Student: Which surface of the target does the binder cover?

Tutor: A helical face of a polymerase beta nucleotidyltransferase domain-containing protein from Nitrospirota, where hydrophobic side chains lie among charged ones. The structures and effects we discuss are model predictions, plausible but untested.

Student: The target is: MITIKDDVIAKLKSFLLGYDNAIFAFLFGSYAEGSVTRDSDLDIAIFFNSRPDIYMRNELRGELEKMLGKTADLVALNDASPVIRMQVLRKGILLVNKYPMVYNEFFVNTIKEYYDLKQNRKQIEENIFKGRIYA

Our first template, a 93-residue minibinder, is: SLLSFLRQLARIVERYERAKRADEDEEEEEEEIEEEIKKFIKAAKKKVRKAEENGEATDEDEDLLFLLDAIEEGGIDFIILLVSRFRRRFRRR

The first step is p.Leu81Asp. Binder Leu81, in helix 4, rests on target Asn104, Glu105 and Val108. Does predicted binding go up, down or stay flat?

Tutor: Far down, and the model cannot place the binder reliably. Aspartate probably loses hydrophobic packing and repels Glu105.

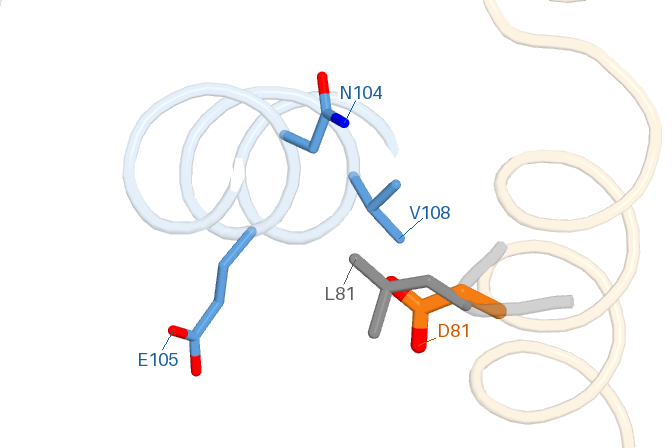
Mutation p.Leu81Asp by target Asn104, Glu105 and Val108, with the old side chain gray, the new orange and target residues blue. In every panel, a dashed line is a polar contact in that particular model; the text goes by what most predictions agree on, which may be fewer bonds.

Student: Would p.Leu81Ile with p.Glu14Asp, which is off the interface, give a firmer predicted hold?

Tutor: No, about as firm. Isoleucine loses target Asn104 but keeps Glu105 and Val108, apparently enough. The template stays.

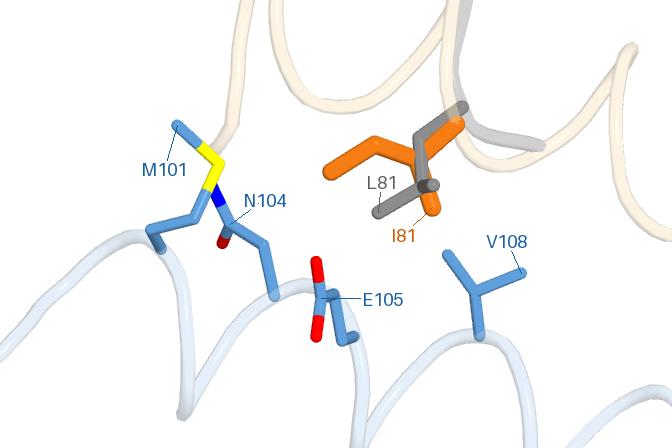
Mutation p.Leu81Ile by target Asn104, Glu105 and Val108.

Student: Binder Asp63 forms salt bridges with target Arg90 and Lys118. Binder Arg85 bridges to Glu105, touches Val108 and hydrogen-bonds to Asn109. Does p.Asp63Ser with p.Arg85Ile improve the modelled fit?

Tutor: No, predicted binding worsens greatly. Ser63 only grazes Arg90, Ile85 lies on Val108 and Lys112, and binder Phe86 loses Tyr115. The missing salt bridges may explain it, though neither mutation is isolated.

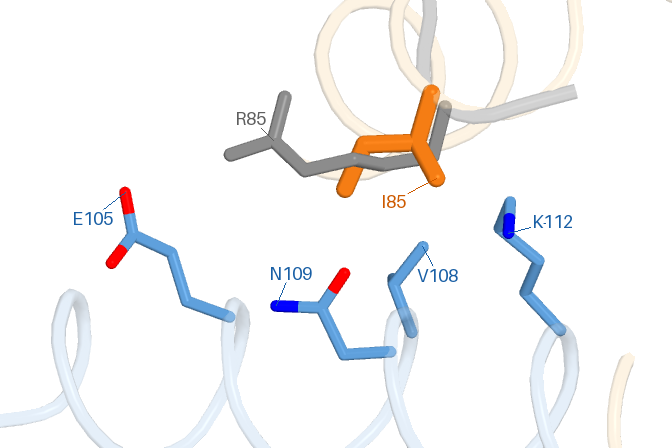
Mutation p.Arg85Ile by target Glu105, Val108, Asn109 and Lys112.

Student: Binder Phe78 covers target Asn104, Phe107 and Val108, and Phe86 covers Ile111, Lys112 and Tyr115. Does p.Phe78Met with p.Phe86Tyr cost predicted binding?

Tutor: Yes, a great deal. Met78 loses Val108 and Tyr86 keeps only Lys112. Despite gains elsewhere, thinner hydrophobic coverage is the likely cause.

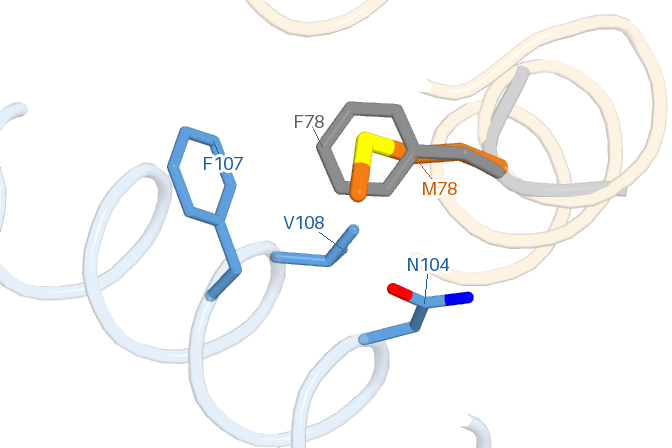
Mutation p.Phe78Met by target Asn104, Phe107 and Val108.

Student: Binder Ala70, in helix 3, sits against target Phe107. Is p.Ala70Met a predicted improvement or regression?

Tutor: A large regression. Methionine touches the same ring and gains no partner, so perhaps there is too little room.

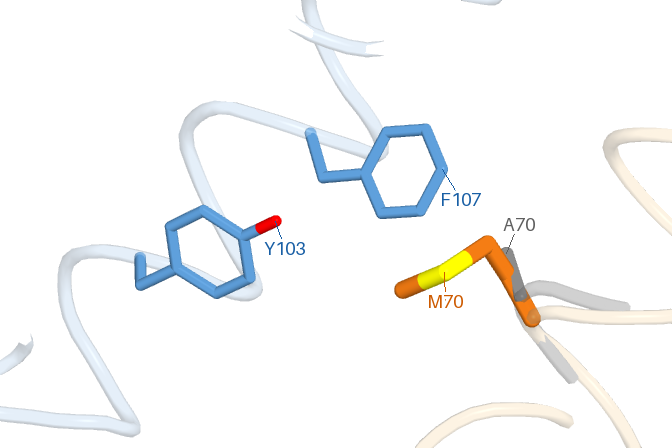
Mutation p.Ala70Met by target Tyr103 and Phe107.

Student: Binder Phe66 nestles against target Met86, Leu89, Arg90 and Phe107. With p.Phe66Trp and p.Phe86Met, is predicted binding up, down or flat?

Tutor: Down. Tryptophan adds target Ile111, while the binder's new methionine loses it. Either the bulkier ring or the missing one could be responsible.

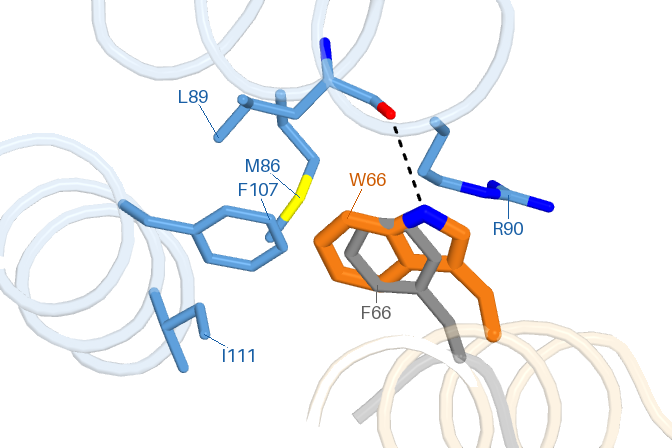
Mutation p.Phe66Trp by target Met86, Leu89, Arg90, Phe107 and Ile111.

Student: Binder Leu3 brushes target Tyr115. Would p.Leu3Ile with p.Phe86Leu hold more firmly in the model?

Tutor: No, far less firmly. Ile3 has no stable contact, and Leu86 keeps only Lys112. Leucine probably cannot span the patch from Ile111 to Tyr115.

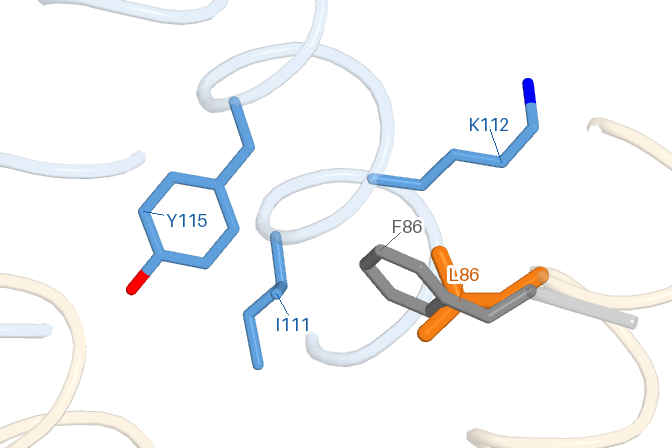
Mutation p.Phe86Leu by target Ile111, Lys112 and Tyr115.

Student: Binder Leu2, in helix 1, leans on target Tyr115. Does p.Leu2Met improve the modelled fit?

Tutor: Yes, predicted binding improves, and this becomes the template. Methionine touches the same tyrosine, so the contacts do not explain the gain.

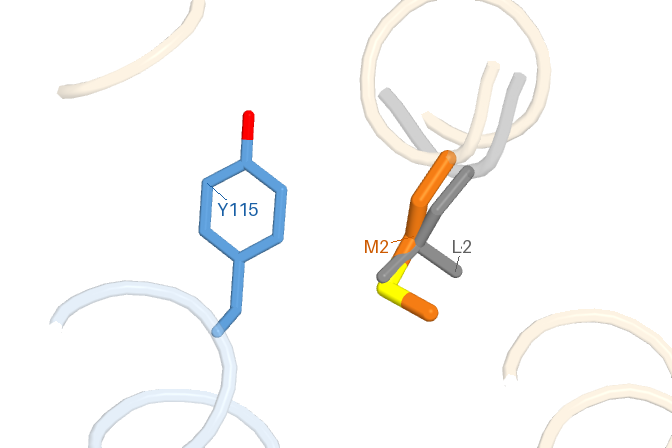
Mutation p.Leu2Met by target Tyr115.

Student: Binder Gly74 has no lasting target contact, and Arg85 now meets Val108 and Asn109. Does p.Gly74Leu with p.Arg85Thr cost predicted binding?

Tutor: No, it gains, and both mutations join the template. Leu74 reaches target Tyr103 and Phe107, and Thr85 meets Val108 and Lys112, though binder Leu67 loses Ile111. Covering those aromatic rings plausibly helps, but the credit cannot be divided.

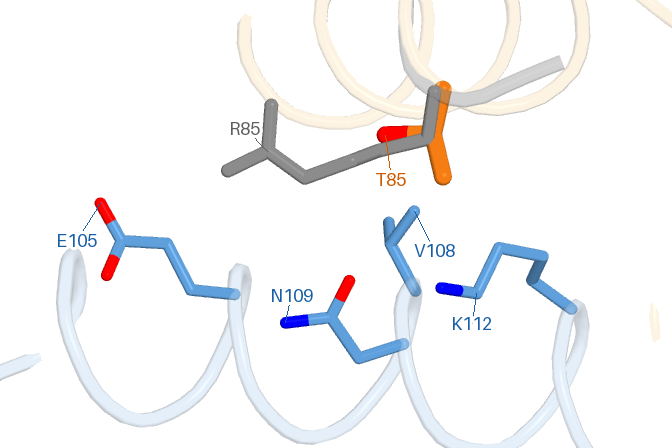
Mutation p.Arg85Thr by target Glu105, Val108, Asn109 and Lys112.

Student: In this template, binder Met2 only skims target Ile111 and Tyr115, while Leu81 keeps its original partners. Is p.Met2Phe with p.Leu81Gln a predicted improvement or regression?

Tutor: A regression. Phe2 settles onto both residues, but Gln81 loses Glu105. A polar amide may suit neighbouring Val108 poorly.

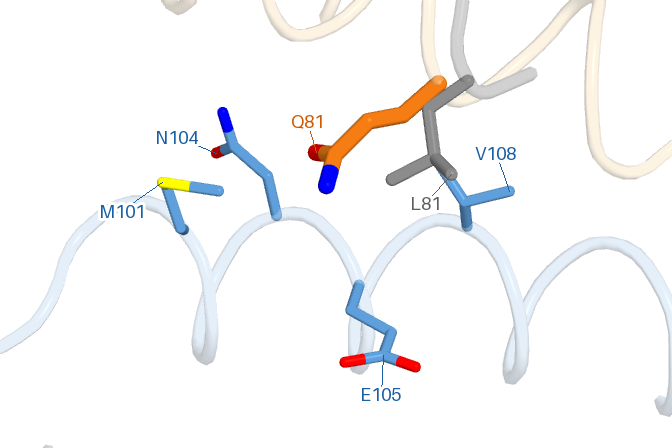
Mutation p.Leu81Gln by target Asn104, Glu105 and Val108.

Student: And p.Met2Phe with p.Leu81Tyr: up, down or flat?

Tutor: Predicted binding is far down. Phe2 touches Tyr115, and Tyr81 retains only Val108. Both steps share Phe2, so the steeper fall suggests tyrosine fits worse than glutamine, perhaps through bulk.

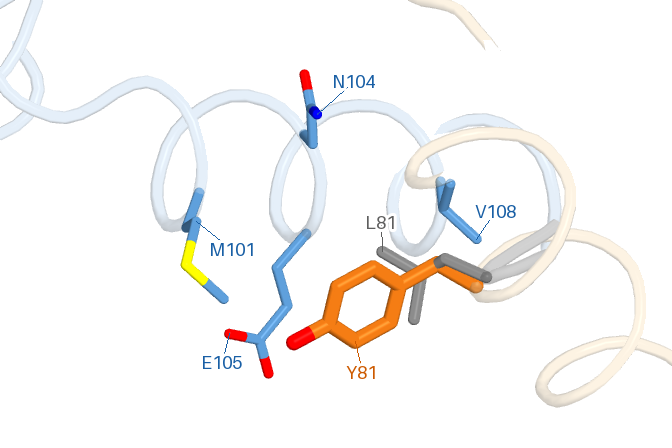
Mutation p.Leu81Tyr by target Asn104, Glu105 and Val108.

Student: Binder Asp63 pairs with target Arg90 and Lys118, and Leu74 covers Tyr103 and Phe107. Would p.Asp63Glu with p.Leu74Met give a firmer predicted hold?

Tutor: No, a weaker one. Glutamate keeps both bridges and adds a hydrogen bond to Tyr114, while methionine keeps both rings. The contacts leave this unexplained, although longer, flexible side chains can cost more to immobilize.

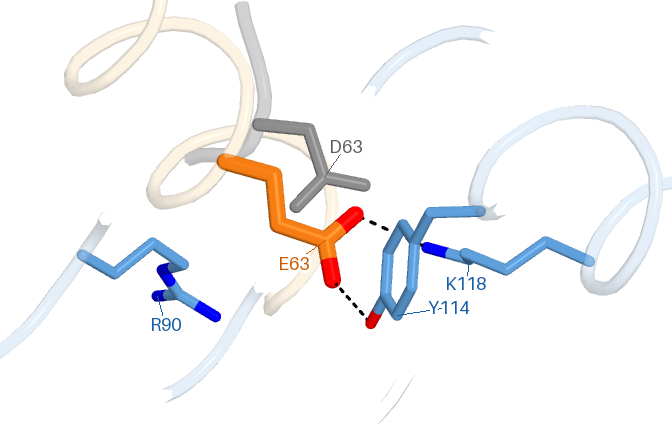
Mutation p.Asp63Glu by target Arg90, Tyr114 and Lys118.

Student: Binder Leu3 still brushes target Tyr115, and Leu81 lies beside Glu105. Does p.Leu3Phe with p.Leu81Arg improve the modelled fit?

Tutor: No, predicted binding worsens sharply. Phe3 rests on Tyr115, but Arg81 loses Asn104 and touches Glu105 without a salt bridge. An unpaired charge beside Val108 may be costly.

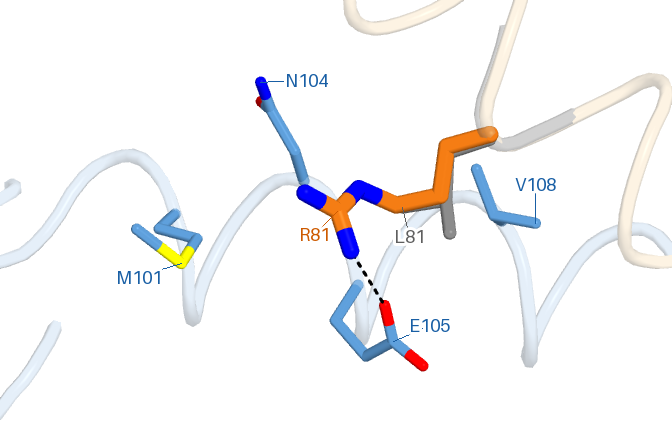
Mutation p.Leu81Arg by target Asn104, Glu105 and Val108.

Student: Binder Phe40, in helix 2, has no regular target partner. Does p.Phe40Leu cost predicted binding?

Tutor: No, binding holds in the model. Leucine also stays off the interface, which probably explains it. The template is unchanged.

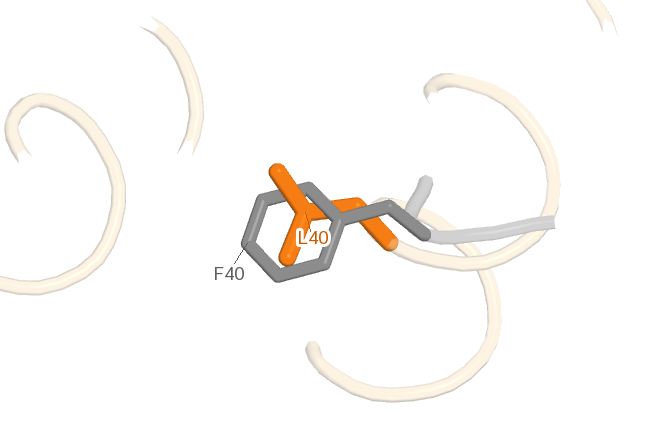
Mutation p.Phe40Leu, with no target residue near enough to draw.

Student: Binder Phe66 and Phe78 both touch target Phe107. Is p.Phe66Tyr with p.Phe78Leu a predicted improvement or regression?

Tutor: A large regression, with no trustworthy binding pose. Altering both rings may undermine the hydrophobic centre of the interface.

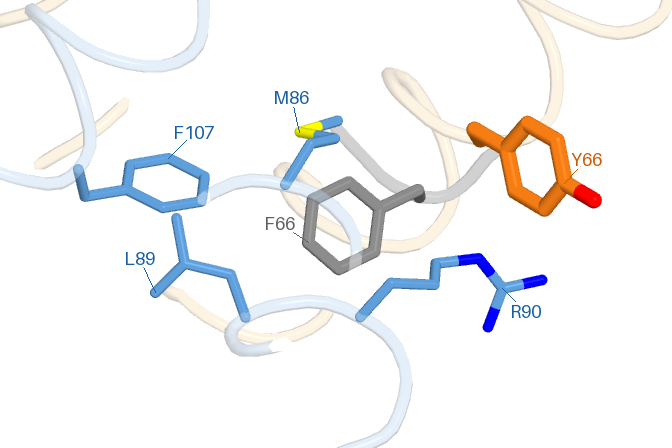
Mutation p.Phe66Tyr by target Met86, Leu89, Arg90 and Phe107.

Student: Take p.Phe66Tyr with p.Leu81Met, replacing the leucine on target Asn104, Glu105 and Val108. Up, down or flat?

Tutor: Far down in the prediction. Both positions keep their partners, and Tyr66 even hydrogen-bonds to the backbone of target Leu89. The contacts offer no explanation. Burying a hydroxyl might hurt in both Tyr66 variants, but neither isolates it.

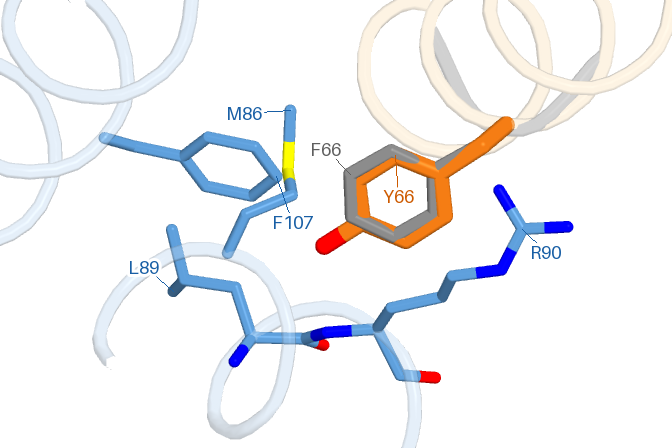
Mutation p.Phe66Tyr, from the variant with p.Leu81Met, by target Met86, Leu89, Arg90 and Phe107.

Student: Binder Arg89 touches target Lys112 and forms a salt bridge with Asp116. Would p.Arg89Glu with p.Phe40Leu hold more firmly in the model?

Tutor: Yes, more firmly, and both are kept. Glu89 bridges to Lys112 and lies against Tyr115, though it sits near like-charged Asp116. Binder Glu60 also gains a bridge to target Lys122. Since p.Phe40Leu alone changes little, the charge reversal probably deserves the credit, turning repulsion from Lys112 into attraction.

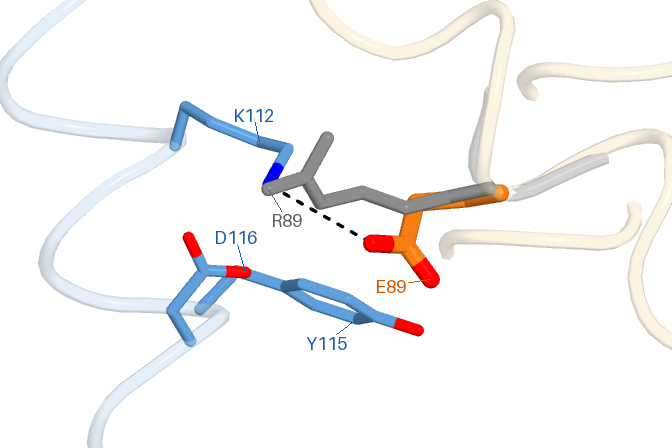
Mutation p.Arg89Glu by target Lys112, Tyr115 and Asp116.

Student: Which design is best overall?

Tutor: This last one, carrying p.Leu2Met, p.Phe40Leu, p.Gly74Leu, p.Arg85Thr and p.Arg89Glu. Its modelled interface is confident, and it is predicted to bind far better than the start.

Its sequence is: SMLSFLRQLARIVERYERAKRADEDEEEEEEEIEEEIKKLIKAAKKKVRKAEENGEATDEDEDLLFLLDAIEELGIDFIILLVSTFRREFRRR

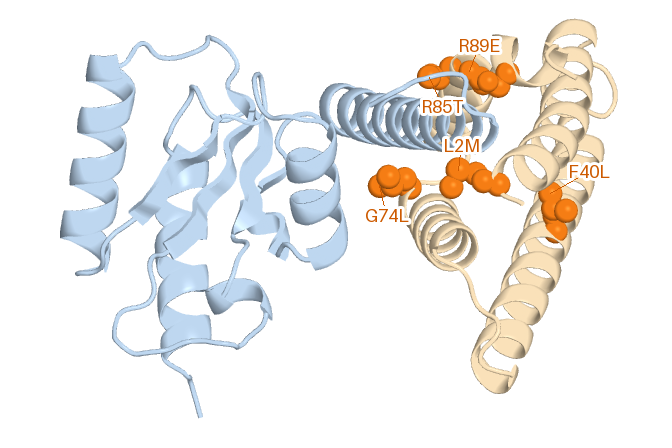
The final complex, with the target pale blue, the binder pale orange and side chains that differ from the start as orange spheres.

Student: So what does this target want from a binder?

Tutor: The predictions favor hydrophobic packing from helices 3 and 4: phenylalanines at binder positions 66 and 78 around target Phe107, and at 86 over Ile111, Lys112 and Tyr115. They favor small Ala70, Leu74 against target Tyr103 and Phe107, and leucine or isoleucine at 81 beside Leu82 on target Val108. Methionine suits binder position 2, and threonine is accepted at 85.

Around that core, they favor binder acids facing target bases: Asp63 with Arg90 and Lys118, Glu89 with Lys112, and Glu60 with Lys122. They disfavor bulk at 70, charged, polar or aromatic residues at 81, and replacing the three interface phenylalanines, though much of that evidence comes from paired mutations. Extra contacts alone do not ensure better predicted binding.